The surface this nanobody covered on the ADP-ribose glycohydrolase OARD1 was a patch of loops and neighbouring strands, rich in aspartates, with a proline, threonines and glycines offering places to pack. All structures and effects on binding described here came from computational prediction, so they are plausible estimates rather than measurements.

Target sequence: MAGSPNEDSEGSRITYVKGDLFACPQTDSLVHCISEDCRMGAGIAVLFKKKFGGVQELLNQQKKSGEVAVLKRDGRYIYYLITKKRASHKPTYENLRKSLEAMKSHCLKNGVTDLSMPRIGCGLDRLQWENVSAIIEEVFEATDIRITVYTL

Starting nanobody: QVQLQESGGGLVQPGGSLRLSCAASGDDISDIRMGWYRQAPGHQRELVAVKRSGRTASYTESVKGRFTISRDNARKMVYLQMNSLKPEDTAVYYCNAVSRRYRGYYLPAKEYWGQGTQVTVSS

Co-folded model of the target and the binder:
Amino acid sequence: MAGSPNEDSEGSRITYVKGDLFACPQTDSLVHCISEDCRMGAGIAVLFKKKFGGVQELLNQQKKSGEVAVLKRDGRYIYYLITKKRASHKPTYENLRKSLEAMKSHCLKNGVTDLSMPRIGCGLDRLQWENVSAIIEEVFEATDIRITVYTL
Amino acid sequence: QVQLQESGGGLVQPGGSLRLSCAASGDDISDIRMGWYRQAPGHQRELVAVKRSGRTASYTESVKGRFTISRDNARKMVYLQMNSLKPEDTAVYYCNAVSRRYRGYYLPAKEYWGQGTQVTVSS
Repeated sequence: MAGSPNEDSEGSRITYVKGDLFACPQTDSLVHCISEDCRMGAGIAVLFKKKFGGVQELLNQQKKSGEVAVLKRDGRYIYYLITKKRASHKPTYENLRKSLEAMKSHCLKNGVTDLSMPRIGCGLDRLQWENVSAIIEEVFEATDIRITVYTL
Repeated sequence: QVQLQESGGGLVQPGGSLRLSCAASGDDISDIRMGWYRQAPGHQRELVAVKRSGRTASYTESVKGRFTISRDNARKMVYLQMNSLKPEDTAVYYCNAVSRRYRGYYLPAKEYWGQGTQVTVSS
């Protein structure tokens, strides 16, 4: 096994952590994907709904696929990437990219420097993580935003 | 381990300035994310500014252009220069530190908070 490549990136750098996403620093902003109807009835979305509430607040934002809905909670943001119209639909990489761009813009305007997320789009949504992670790297490459991906 | 102690709060008139200080003790803060947060009574805590060593500082929109976060790693100090203060800046201000390289490992992250210092901006 080669020594650790401790390369400091000039842009976004994804770090992987085995563990509970919700044990991340309480000052990290959080990210996951949902549908326009804000149903949050399956997968990790159920936990976000239980922990942060705010379903009506999200619905009132009237975000469409390719956009991001946001809750502000105790000095951080909870980002809800809107990647599909209905909970039963499948997202596209194009809508995921658009949602990530919208999130990046919000982060830069609001001083967010750290994002913690699951492997977004990959469980029930069946996107491939290698493609999703490549999009994330591309979208955030010119930023100093640190991204941590939590896996079990 | 890092312990944080804020100082420099007080009463100031609108348009005035204050400089908050955060003294860190314990481990070196050069690899630690430092930040300032604030909380007014009855409100949720709010991000003010964040600074990682060697990186550009980040600010919440409402303080951009008025507040400046800076660090002196040699003296283990973090500062918040607050100019053009407004009544809505009234809050307890907290220093925050997050380390992601505890004991040579990248995780788990460790969080540290100060006890807070009161800033009151009143006409």

Numbering runs sequentially along each chain, without an antibody scheme. At the start, the binder's CDR3 lay across target P25 to D28, CDR1 reached D28 and D114, and CDR2 met G111, T113 and D144. The framework touched target D74 and G75. Each trial was compared with the parent sequence, meaning the best design up to that point.

## Trial 1: V98A

When V98A was made, predicted binding went down sharply. The CDR3 valine had rested against target P25, and with alanine the binder could not be placed reliably. Removing two methyl groups probably left a gap beside the proline ring.

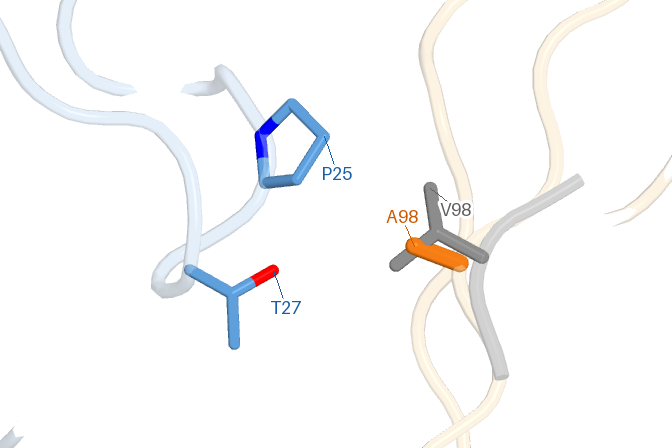
V98A beside target P25 and T27, with the old side chain gray, the new one orange and target residues blue. Only one of the repeated predictions is pictured each time, with dashes for its possible hydrogen bonds; the text counts only contacts that most of the models share.

## Trial 2: V50G

The binder with V50G was a much weaker predicted hit than the parent sequence. This CDR2 valine had packed against target T113, whereas the variant had no convincing docked position. Glycine offers no side chain and loosens the backbone, and either effect could have contributed.

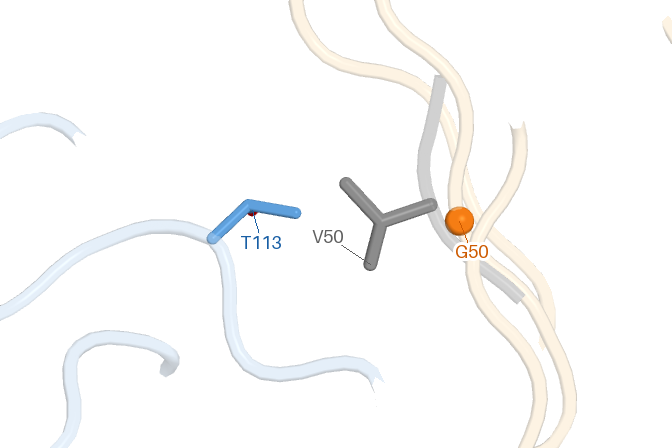
V50G with target T113.

## Trial 3: R33H and S58Y

For the R33H and S58Y variant, modelled binding strength shrank greatly. R33 in CDR1 had formed salt bridges to target D28 and D114 and a hydrogen bond to T27, while S58 in CDR2 had sat against target G111. No dependable complex emerged afterwards. A short, mostly neutral histidine may have lost the aspartates, or tyrosine may have crowded the glycine, but the two effects could not be separated.

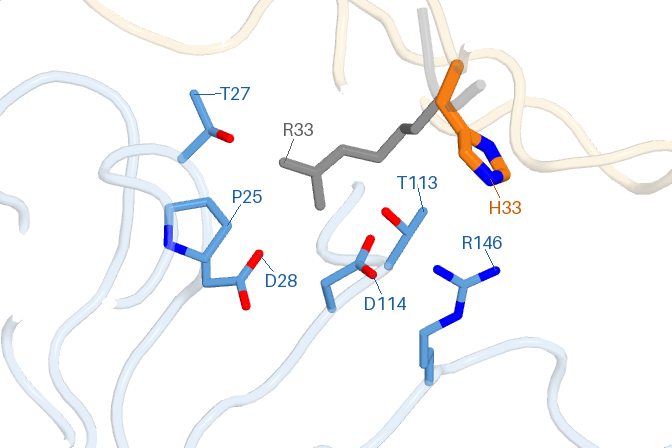
R33H overlaid on the parent's pose, among target P25, T27, D28, T113, D114 and R146.

## Trial 4: E111Y

Making E111Y sent predicted binding far down. The CDR3 glutamate had lain along target P25 and Q26, hydrogen-bonding to the backbone of Q26 and T27 and to the T27 side chain. With tyrosine, the binder's placement became uncertain. A carboxylate can accept several hydrogen bonds in a small space, which a bulky phenol presumably could not reproduce.

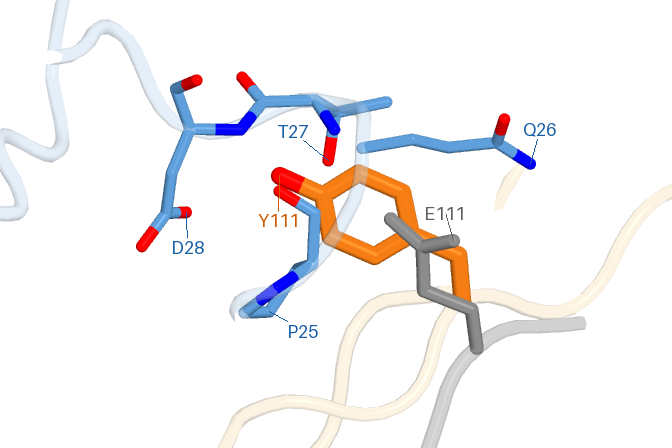
E111Y overlaid on the parent's pose, with target P25 through D28.

## Trial 5: R100Y

The binder with R100Y was a stronger predicted hit and became the parent sequence. The CDR3 arginine had paired with target D28 and D114, but also sat close to the positive charge of target R146. Tyrosine still packed against R146 and hydrogen-bonded to D114, and binder P108 gained contact with target V17. Relief from charge repulsion seems to have outweighed the lost salt bridges.

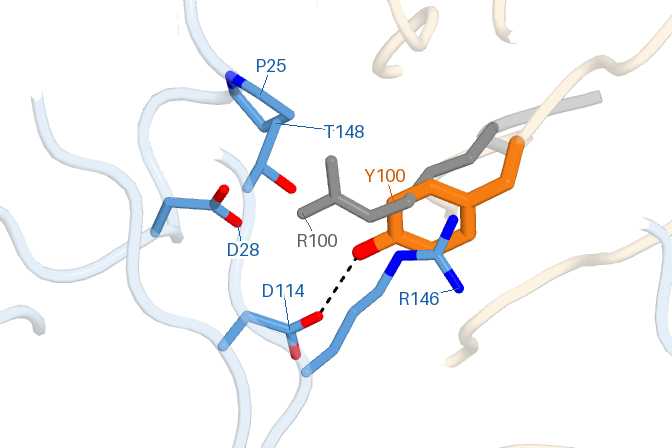
R100Y with target P25, D28, D114, R146 and T148.

## Trial 6: Y106R

For the Y106R variant, computed binding strength grew, and the replacement was carried forward with R100Y. The CDR3 tyrosine had contacted target P5 and T15 and hydrogen-bonded to N6. Arginine lay against target V17 instead. That strand may have been a better support than the target's N-terminal stretch, but the new charge also approached target R146, so the contacts explained the gain only partly.

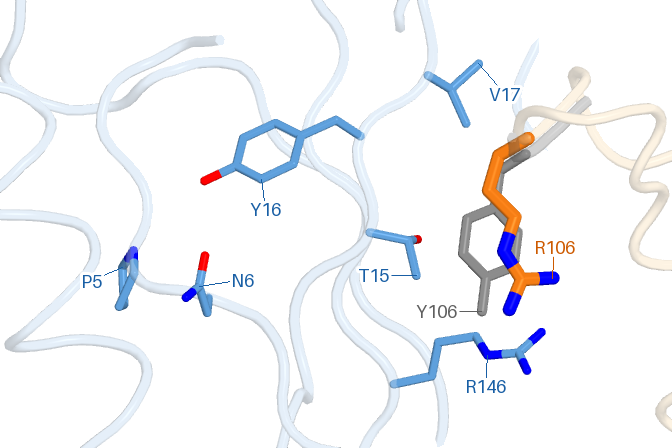
Y106R with target P5, N6, T15, Y16, V17 and R146.

## Trial 7: R101N and Y105N

When R101N and Y105N were made together, predicted binding fell steeply. Neither original CDR3 residue had a lasting target contact. N101 made none either, and N105 only grazed target Y16 to K18. Elsewhere, binder L47 and Y100 gained contacts, but R33 lost its salt bridge to target D28 and its packing against D114, and binder P108 left target V17. The cost may have been indirect, and this pair alone could not assign it to either replacement.

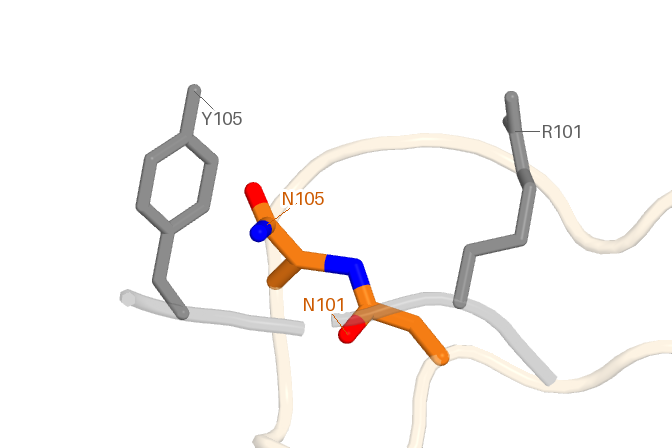
Y105N and R101N, with no target residue near enough to draw.

## Trial 8: Y105N

The binder with Y105N alone was a far weaker predicted hit than the parent sequence. Where tyrosine had made no steady contact, N105 formed a main-chain hydrogen bond with target K18. Binder E46, L47 and Y100 also gained contacts, with target K72, G111 and D28 respectively, while binder P108 again left target V17. These changes did not explain so large a drop, though strain in CDR3 was one possibility.

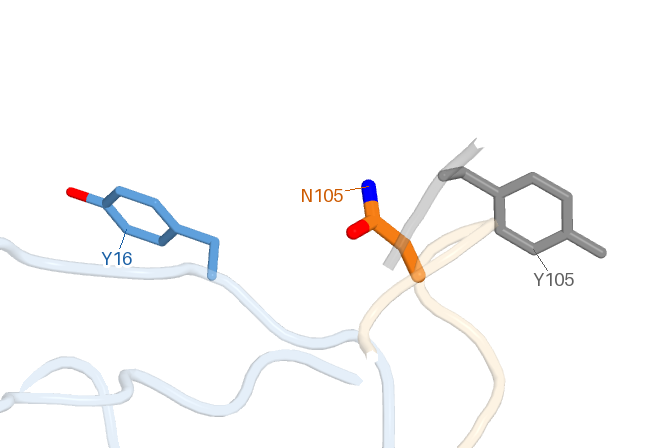
Y105N near target Y16, with the old binder overlaid on the new pose.

## Trial 9: Y100L

For the Y100L variant, expected binding strength shrank severely. Tyrosine had hydrogen-bonded to target D114 and leaned on R146, whereas leucine gave no trustworthy arrangement. Since leucine is also neutral, removing arginine's charge was apparently not enough at this position. The flat ring, the hydroxyl or both probably mattered too.

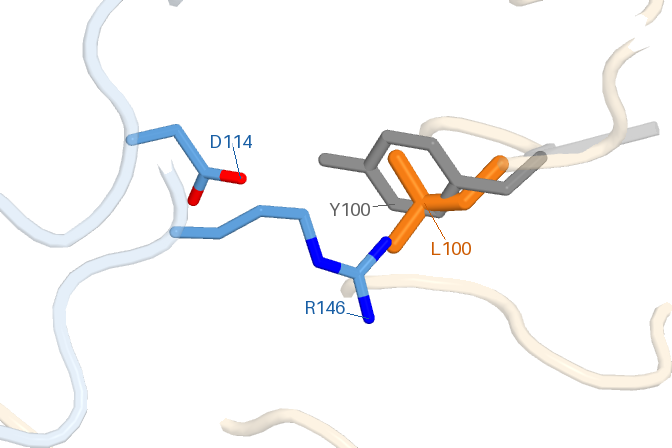
Y100L with target D114 and R146.

## Trial 10: R103Y

With R103Y in the binder, predicted binding went down. Neither side chain at this CDR3 position held onto the target, and the only contact change was new packing of binder Y37 against target G75. Nothing there accounted for the decline.

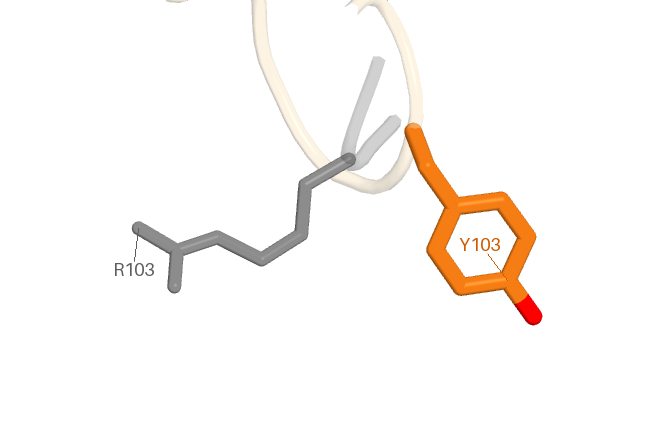
R103Y, with no target residue close enough to show.

## Trial 11: R33Y

The binder with R33Y was a much weaker hit in the prediction. Arginine had engaged target T27, D28 and D114, and with tyrosine no reliable binding mode was found. This single replacement suggested that the acidic patch preferred a long, positive side chain, consistent with the earlier pair containing R33H.

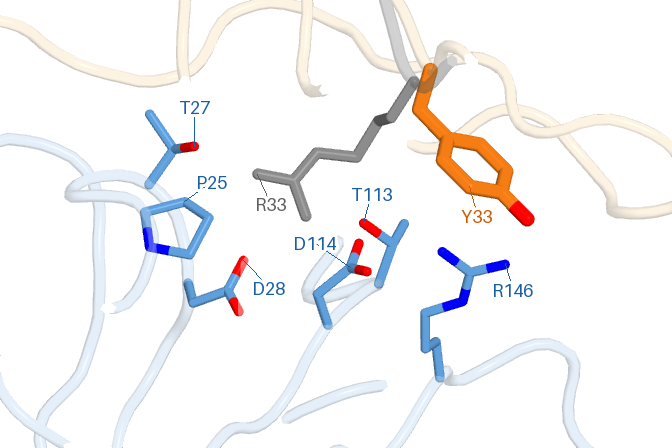
R33Y overlaid on the parent's pose, among target P25, T27, D28, T113, D114 and R146.

## Trial 12: Y105N and P108D

For the Y105N and P108D variant, predicted binding strength grew, and both replacements entered the parent sequence. N105 again bonded to the backbone of target K18, while D108 gave up the proline's packing against target V17 and found no steady partner. Binder E46 gained a salt bridge to target K72, and binder Y37 and L47 settled against target G75 and G111. Binder R33 kept only its salt bridge to target D114.

Y105N alone had fared badly on the same parent, so P108D made the difference in that setting, although it was never tried by itself. Removing the rigid proline may have let CDR3 reach target K18 with less strain.

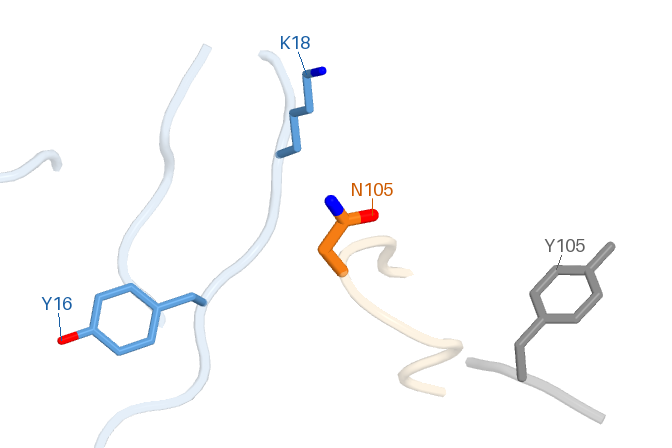
Y105N near target Y16 and K18, with the old binder overlaid on the new pose.

## Trial 13: I32F and T56K

When I32F and T56K were made, predicted binding stayed about level, and neither was kept. Position 32 in CDR1 had no steady target contact with either residue, and position 56 in CDR2 only brushed target D144 before and after. The lysine formed no salt bridge despite the nearby acid.

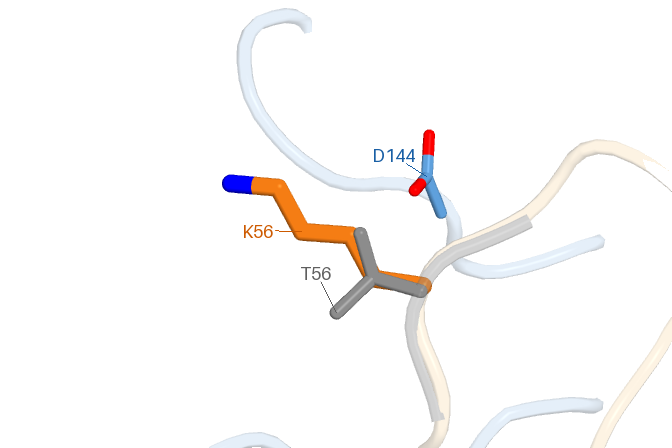
T56K with target D144.

## Trial 14: R103Y

The binder with R103Y, now built on the newer parent sequence, was a far weaker predicted hit. Again neither side chain engaged the target. This time binder K64 lost its hydrogen bond to the backbone of target K109, and binder Y100 stopped packing against target D28. With declines in both backgrounds, R103 may have helped indirectly, through loop shape or overall charge.

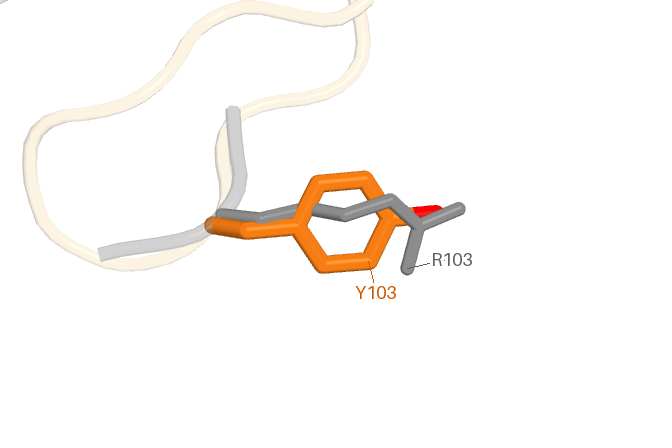
R103Y, with no target residue within drawing range.

## Trial 15: R55G

For the R55G variant, modelled binding strength shrank sharply. The CDR2 arginine had packed against target D144 and formed a salt bridge with it, and glycine did neither. Binder R33 and R52 gained polar contacts, but Y100 lost its packing against target D28 and R146, and binder Y102 lost a hydrogen bond to target T148. The charge pair probably anchored this edge of the interface.

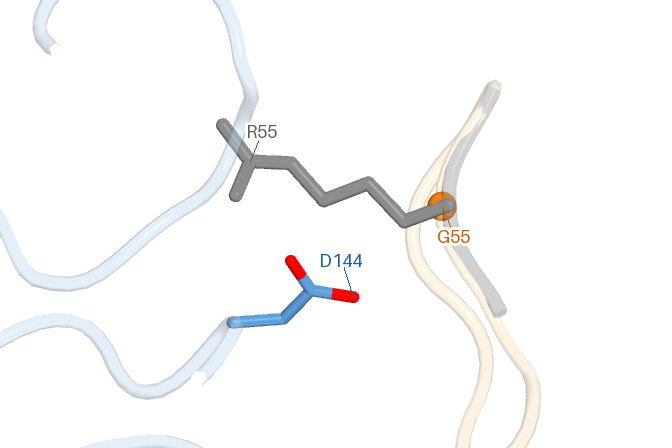
R55G with target D144.

## The resulting design

The best design came from trial 12. It carried R100Y, Y105N, Y106R and P108D, had a confidently modelled interface, and was predicted to bind far better than the start.

Final sequence: QVQLQESGGGLVQPGGSLRLSCAASGDDISDIRMGWYRQAPGHQRELVAVKRSGRTASYTESVKGRFTISRDNARKMVYLQMNSLKPEDTAVYYCNAVSYRYRGNRLDAKEYWGQGTQVTVSS

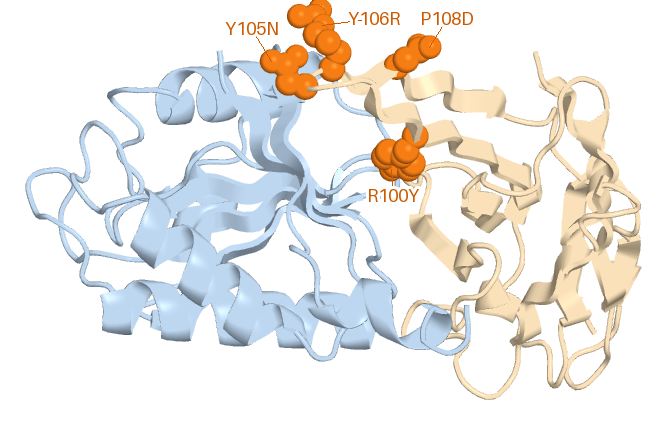
The whole final complex, with the target pale blue, the binder pale orange and side chains changed from the start as orange spheres.

Against this surface, the predictions favored arginines at binder positions 33 and 55, facing target D114 and D144, and a tyrosine at 100, where target R146 bordered the aspartates. They favored valines at 98 and 50 against target P25 and T113, and a glutamate at 111 to accept hydrogen bonds from the target's Q26 loop. In CDR3 they also preferred arginines at 103 and 106, and asparagine at 105 only when paired with aspartate at 108. The changes to avoid, by the same predictions, were shrinking the valines or R55, putting tyrosine at 33, 103 or 111, and using leucine at 100.